# Fitting a nanobody to a helix on YhbY

The surface this nanobody covers is one side of a helix, with a neighboring loop and the start of another helix. It belongs to YhbY, a ribosome assembly RNA-binding protein from Legionellales, and it mixes oily side chains with polar and acidic ones.

Target sequence: MNKEQLLQLKKNAHHLKPVILIGQKGLSDAVMNETDVALNAHECIKVKVSGCERDERPMIINTLCESLNATLIDTIGHIAVIYRKNDKKSR

Starting nanobody: QVQLQESGGGLVQPGGSLRLSCAASGSIDSIKGEGWYRQPPGKQREWVATIGKSGKTYYADSVKGRFAISRDNAKNTVYLQMNDLKPEDTAVYYCNAKIGGDTSWGQGTQVTVSS

Predicted complex (target, then binder):
Amino acid sequence: MNKEQLLQLKKNAHHLKPVILIGQKGLSDAVMNETDVALNAHECIKVKVSGCERDERPMIINTLCESLNATLIDTIGHIAVIYRKNDKKSR
Amino acid sequence: QVQLQESGGGLVQPGGSLRLSCAASGSIDSIKGEGWYRQPPGKQREWVATIGKSGKTYYADSVKGRFAISRDNAKNTVYLQMNDLKPEDTAVYYCNAKIGGDTSWGQGTQVTVSS
């Protein structure tokens, strides 16, 4: 992904509402599956991570991205913006 | 820069056990957490287990109760103890290390569960 694509994704992301909420129980197959479905549907989504310590949030987001082949675009407080191009949604 | 090397894979019968190791070298103080992933034949890579710097662990449902992730900080090594192995656990197992926004991957070790 080049810098121009990244900047455009960041600009578009600030209009998004959180789609995925990760609470006190943290990572699970349910969270992975829900996030996968959201990425397939929207390609660019917000994930809010709460109920965990500040130092744990980056690890949770990195695990989510690595598990789903997604890219971390931006982090704003408790919210991560992640992206995965869906080749099946060619228009 | 962090280098990872997996070991401990092999051929095992159903119901058996293996312990995988992931030895880290290089800039290891930068590691924020480690994980195990696997790629079954003809399938996409899937998450198995994660351990944070604090020692908190997370597991995929398919391995809960059978697999245990742990870390030995003195040896800079992360382990995956795999018990009650099943044919569906057959895969190349990869470890990774989470370094801020980046990830370092090992080369993988083959686990085959077959009679």

Numbering runs sequentially along each chain, with no antibody scheme. At the start, the binder's CDR2 loop meets target G26, L27, E56 and M59, while CDR3 reaches target N62 and E66. In the binder's framework, W47 rests on target L27, S28, M32 and T63, and Y37, R45 and W105 gather around target E66.

Nothing here is measured in a lab: every structure and binding effect is a computed prediction. Each mutant carries replacements in the binder and is compared with the parent sequence, the best design so far.

## 1. Y58S + T103S

Problem: What do serines in CDR2 and CDR3 do?

Solution: Computed binding goes down. In the parent sequence, Y58 lies against target G26 and L27 and hydrogen-bonds to E56, while T103 bonds to target E66. Serine keeps a hydroxyl but offers less packing surface, a plausible cost, though the mutant cannot be placed reliably.

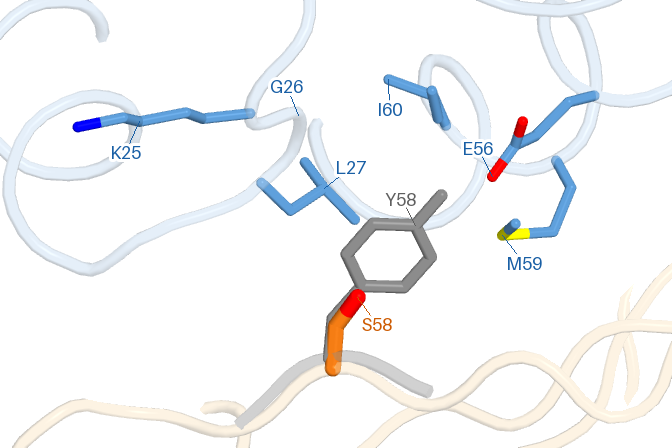
Y58S overlaid on the parent pose near target G26, L27 and E56, with the old side chain gray, the new one orange and target residues blue. In every panel, a dashed line is a polar contact in that particular model; some don't hold up in repeat predictions, and the text doesn't count them.

## 2. T50H + G101L

Problem: How do larger side chains fare in these loops?

Solution: The pair is expected to hurt. Binder T50 sits against target M59, whereas G101 has no stable contact. Histidine may crowd the methionine, but no dependable pose confirms this, and leucine could share the blame.

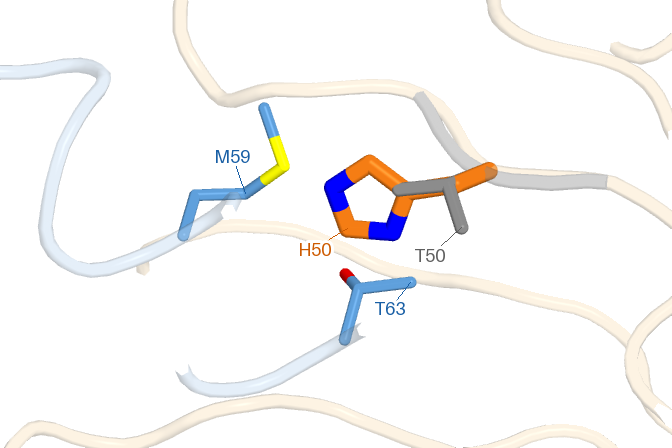
T50H overlaid on the parent pose beside target M59 and T63.

## 3. T50N + T103R

Problem: What if two threonines become asparagine and arginine?

Solution: Computed binding drops sharply. The threonines touch target M59 and E66, respectively. Arginine could in principle pair with that glutamate, but its length may be awkward here; the mutant's placement is uncertain.

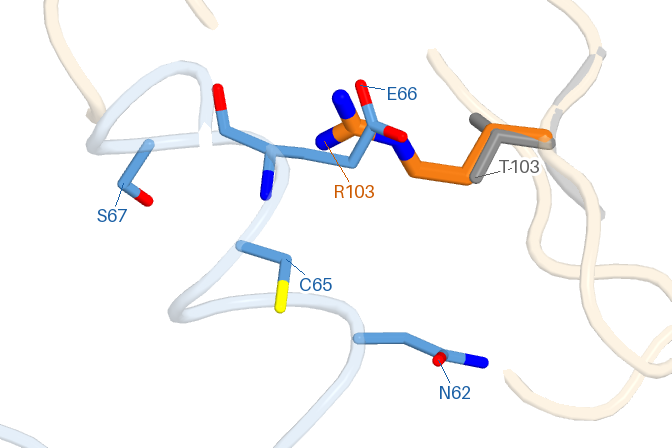
T103R overlaid on the parent pose near target N62 and E66.

## 4. K56D

Problem: What follows from reversing a charge in CDR2?

Solution: This lone replacement is expected to hurt badly. Binder K56 lies against target E56, so aspartate would bring two negative charges together. Repulsion is a reasonable inference, although there is no trustworthy pose to inspect.

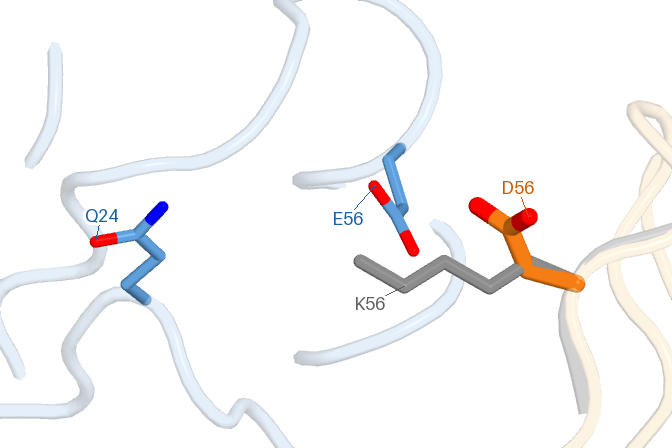
K56D overlaid on the parent pose near target Q24 and E56.

## 5. K56W + N96R

Problem: How about tryptophan there, with arginine in CDR3?

Solution: Predicted binding falls. Tryptophan removes the positive charge beside target E56, and arginine adds bulk where binder N96 only grazes target E66. Either could matter, and the new contacts are unresolved.

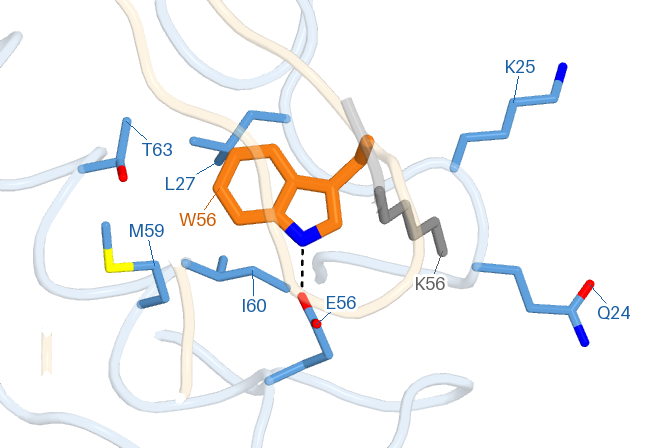
K56W with target E56, M59 and I60.

## 6. D29S + Y58N

Problem: What do small, neutral polar residues bring to CDR1 and CDR2?

Solution: They lower computed binding. Binder D29 has no lasting target contact, so suspicion falls on losing the Y58 ring from target G26 and L27. With both changed and the pose unclear, that remains an inference.

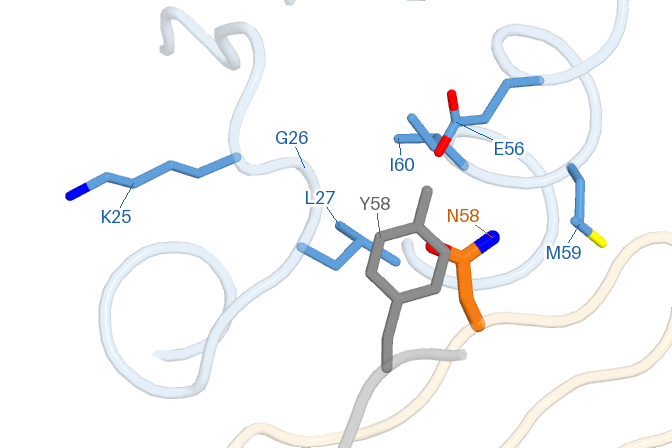
Y58N near target G26, L27 and E56.

## 7. K56T + K98R

Problem: What happens when two lysines become threonine and arginine?

Solution: Computed binding declines. Binder K98 touches target N62, and arginine preserves its charge, whereas threonine gives up the charge next to target E56. That loss may contribute, but the model settles on no convincing arrangement.

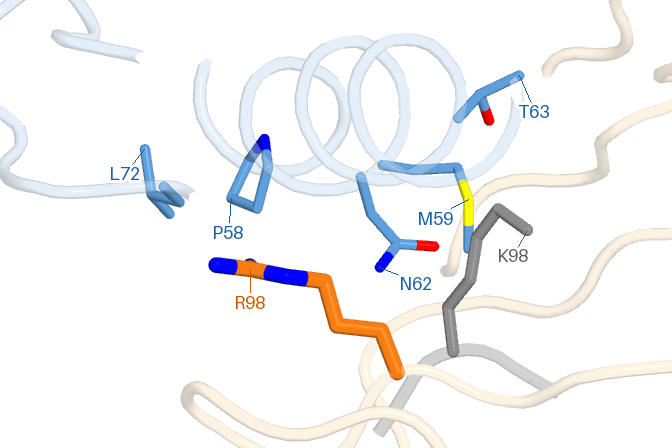
K98R near target M59, N62 and T63.

## 8. Y58S + G100M

Problem: How does serine in CDR2 combine with methionine in CDR3?

Solution: A large loss of binding is predicted, with no reliable pose. The ring covering target G26 and L27 is gone again. Binder G100 has no regular target partner, so the contacts cannot tell us what methionine contributes.

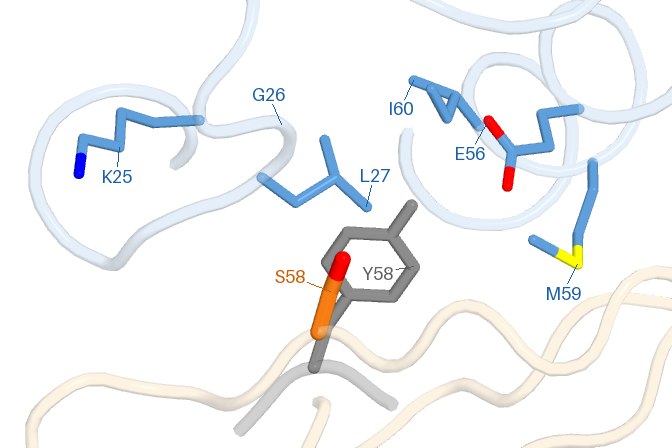
Y58S beside target G26, L27 and E56.

## 9. G33N + D102E

Problem: What comes of an amide in CDR1 and a longer acid in CDR3?

Solution: Computed binding goes up, and this mutant becomes the parent sequence. Where glycine made no consistent contact, N33 rests on target M59 and hydrogen-bonds to N62. Binder K56 also gains contact with M59, while Y58 loses its bond to target E56. Neither acid at 102 engages the target steadily, making N33 the likelier contributor, though it is not tested alone.

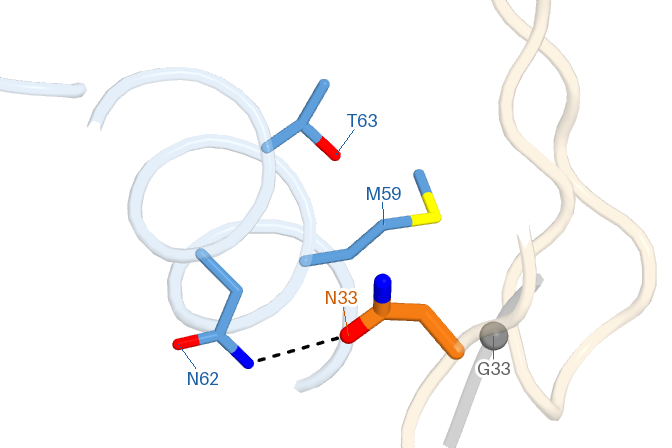
G33N with target M59, N62 and T63.

## 10. K32E

Problem: What does reversing a charge in CDR1 do?

Solution: It is expected to help, and E32 joins the parent sequence. The lysine had no stable partner, but glutamate hydrogen-bonds to target N62. A carboxylate readily accepts a bond from an asparagine amide, which probably explains the gain.

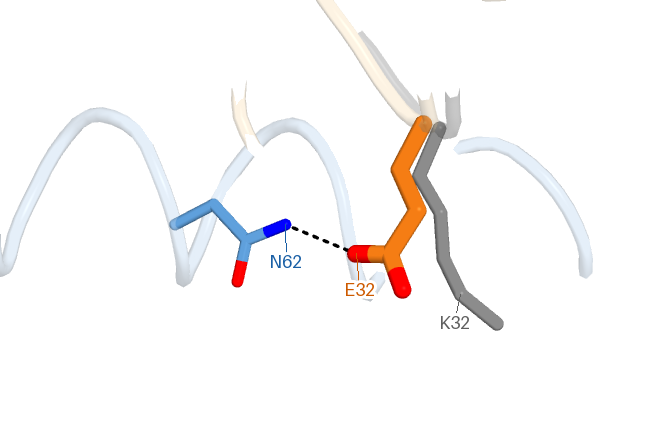
K32E beside target N62.

## 11. I51W

Problem: How does CDR2 respond to a bulkier hydrophobic residue?

Solution: Computed binding goes down. Like isoleucine, tryptophan only brushes target M59. Meanwhile, binder E32 loses its bond to target N62, and R45 its salt bridge to target E66, suggesting that the bulk disturbs the fit indirectly.

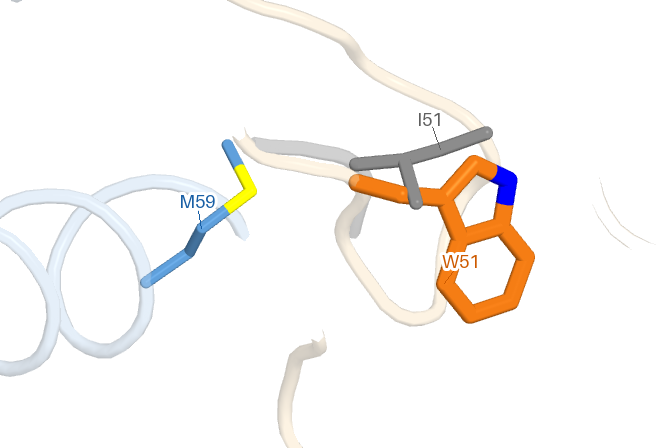
I51W near target M59.

## 12. E32W + Y59I

Problem: What about tryptophan in CDR1 and isoleucine in CDR2?

Solution: Predicted binding falls steeply, and the pose becomes uncertain. Tryptophan cannot accept the hydrogen bond that E32 takes from target N62. Binder Y59 has no persistent target contact, but replacing it might unsettle the nanobody itself.

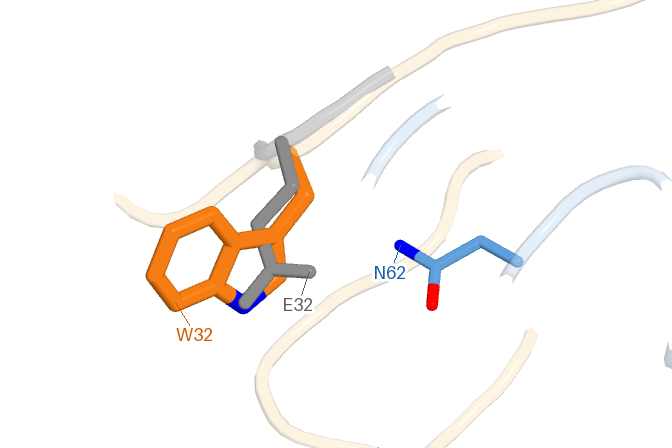
E32W overlaid on the parent pose beside target N62.

## 13. K56Y + Y58A

Problem: What if a CDR2 tyrosine moves from 58 to 56?

Solution: The move is expected to hurt greatly. Y56 keeps lysine's contacts with target E56 and M59 and adds I60. However, Y58 in the parent sequence spans target G26, L27, M59 and I60, and alanine holds none of them. The new ring apparently cannot cover for the old one.

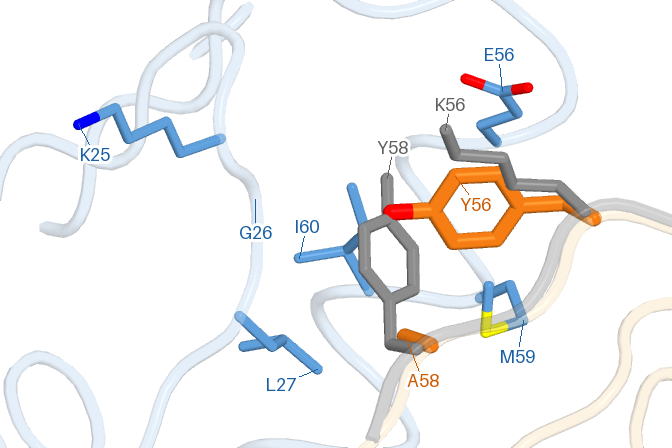
K56Y + Y58A with target G26, L27, E56, M59 and I60.

## 14. Y58N

Problem: How does asparagine at 58 fare on its own?

Solution: Computed binding goes far down. N58 makes a hydrogen bond to the backbone of target L27 but gives up tyrosine's packing across loop and helix. This isolated replacement suggests that broad coverage matters more here than a new polar bond.

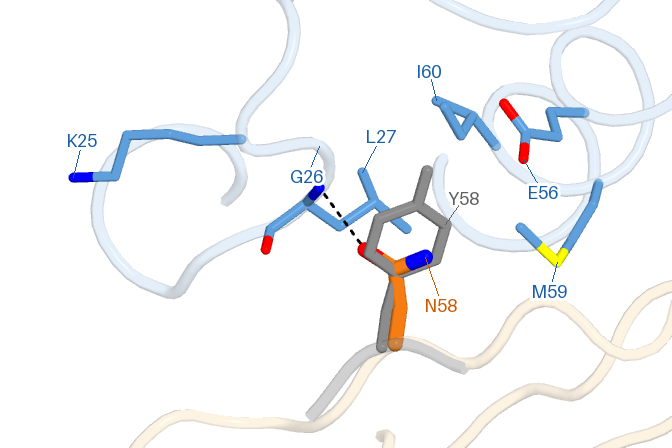
Y58N with target G26, L27, M59 and I60.

## 15. G52Y + Y58V

Problem: What results from tyrosine at 52 and valine at 58?

Solution: The result is a large drop in predicted binding, with no clear pose. Valine is hydrophobic but probably too short to span target L27 and I60 as Y58 does. Binder G52 only skims target M59, and a ring there may lack room.

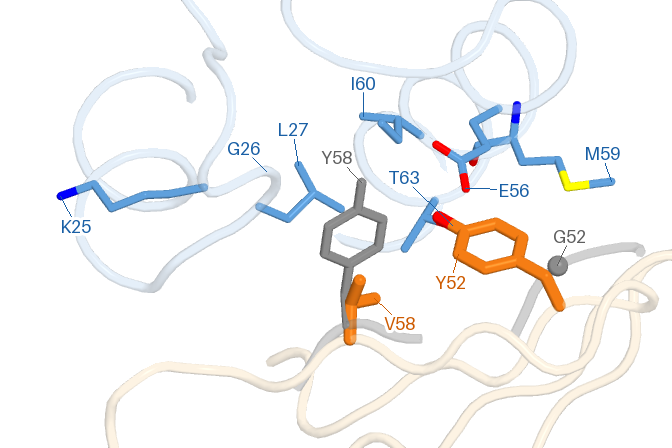
G52Y + Y58V near target G26, L27, M59 and I60.

## 16. T57V + T103N

Problem: What if threonines in CDR2 and CDR3 become valine and asparagine?

Solution: Computed binding rises, and both replacements are kept. N103 retains threonine's packing and hydrogen bond with target E66 and adds a bond to N62. Binder N96 and W105 gain bonds to E66, and R45 to target N69, perhaps offsetting the loss of E32's bond to N62 and R45's salt bridge. Position 57 has no steady contact before or after, though its share cannot be separated.

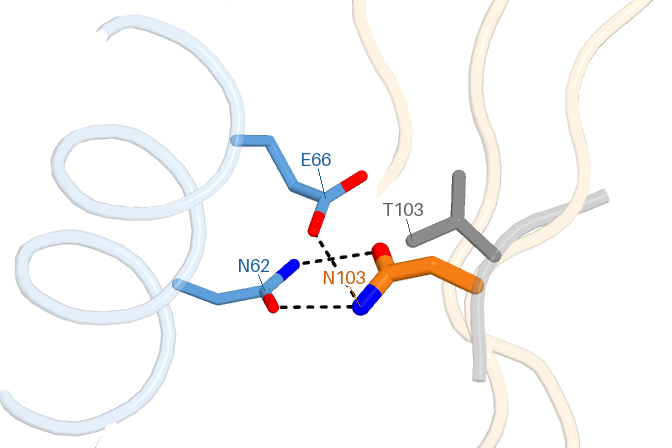
T103N with target N62 and E66.

## What YhbY wants from a binder

The best design overall: QVQLQESGGGLVQPGGSLRLSCAASGSIDSIENEGWYRQPPGKQREWVATIGKSGKVYYADSVKGRFAISRDNAKNTVYLQMNDLKPEDTAVYYCNAKIGGENSWGQGTQVTVSS

It carries K32E + G33N + T57V + D102E + T103N. Its predicted binding is far better than the starting design's, with moderate confidence in the modelled interface.

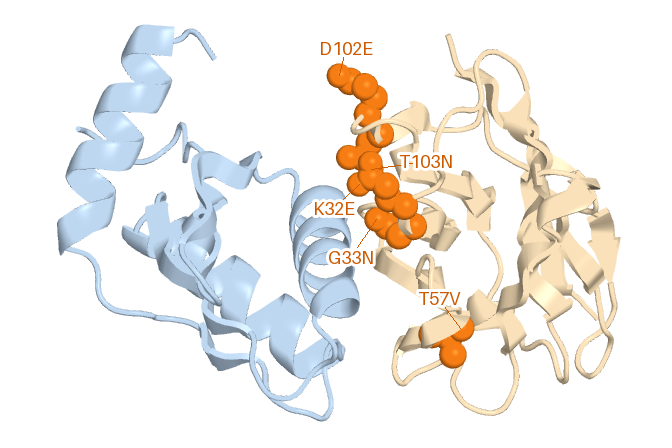
The final complex, with the target pale blue, the binder pale orange and side chains that differ from the start as orange spheres.

The predictions favor broad aromatic packing near target L27, from binder Y58 and the untested W47. Around target M59 and E56, they favor compact T50 and positive K56.

Farther along the helix, they favor modest polar side chains: binder N33 and N103 bond to target N62, while N96 and N103 join framework Y37, R45 and W105 around target E66. Binder E32 is predicted to help when introduced, although its bond does not persist.

They argue most directly against losing the ring at binder position 58, placing aspartate at 56, or putting tryptophan at 51. Extra bulk at 50 or 52 and arginine at 103 also look unpromising, though that evidence comes only from paired replacements.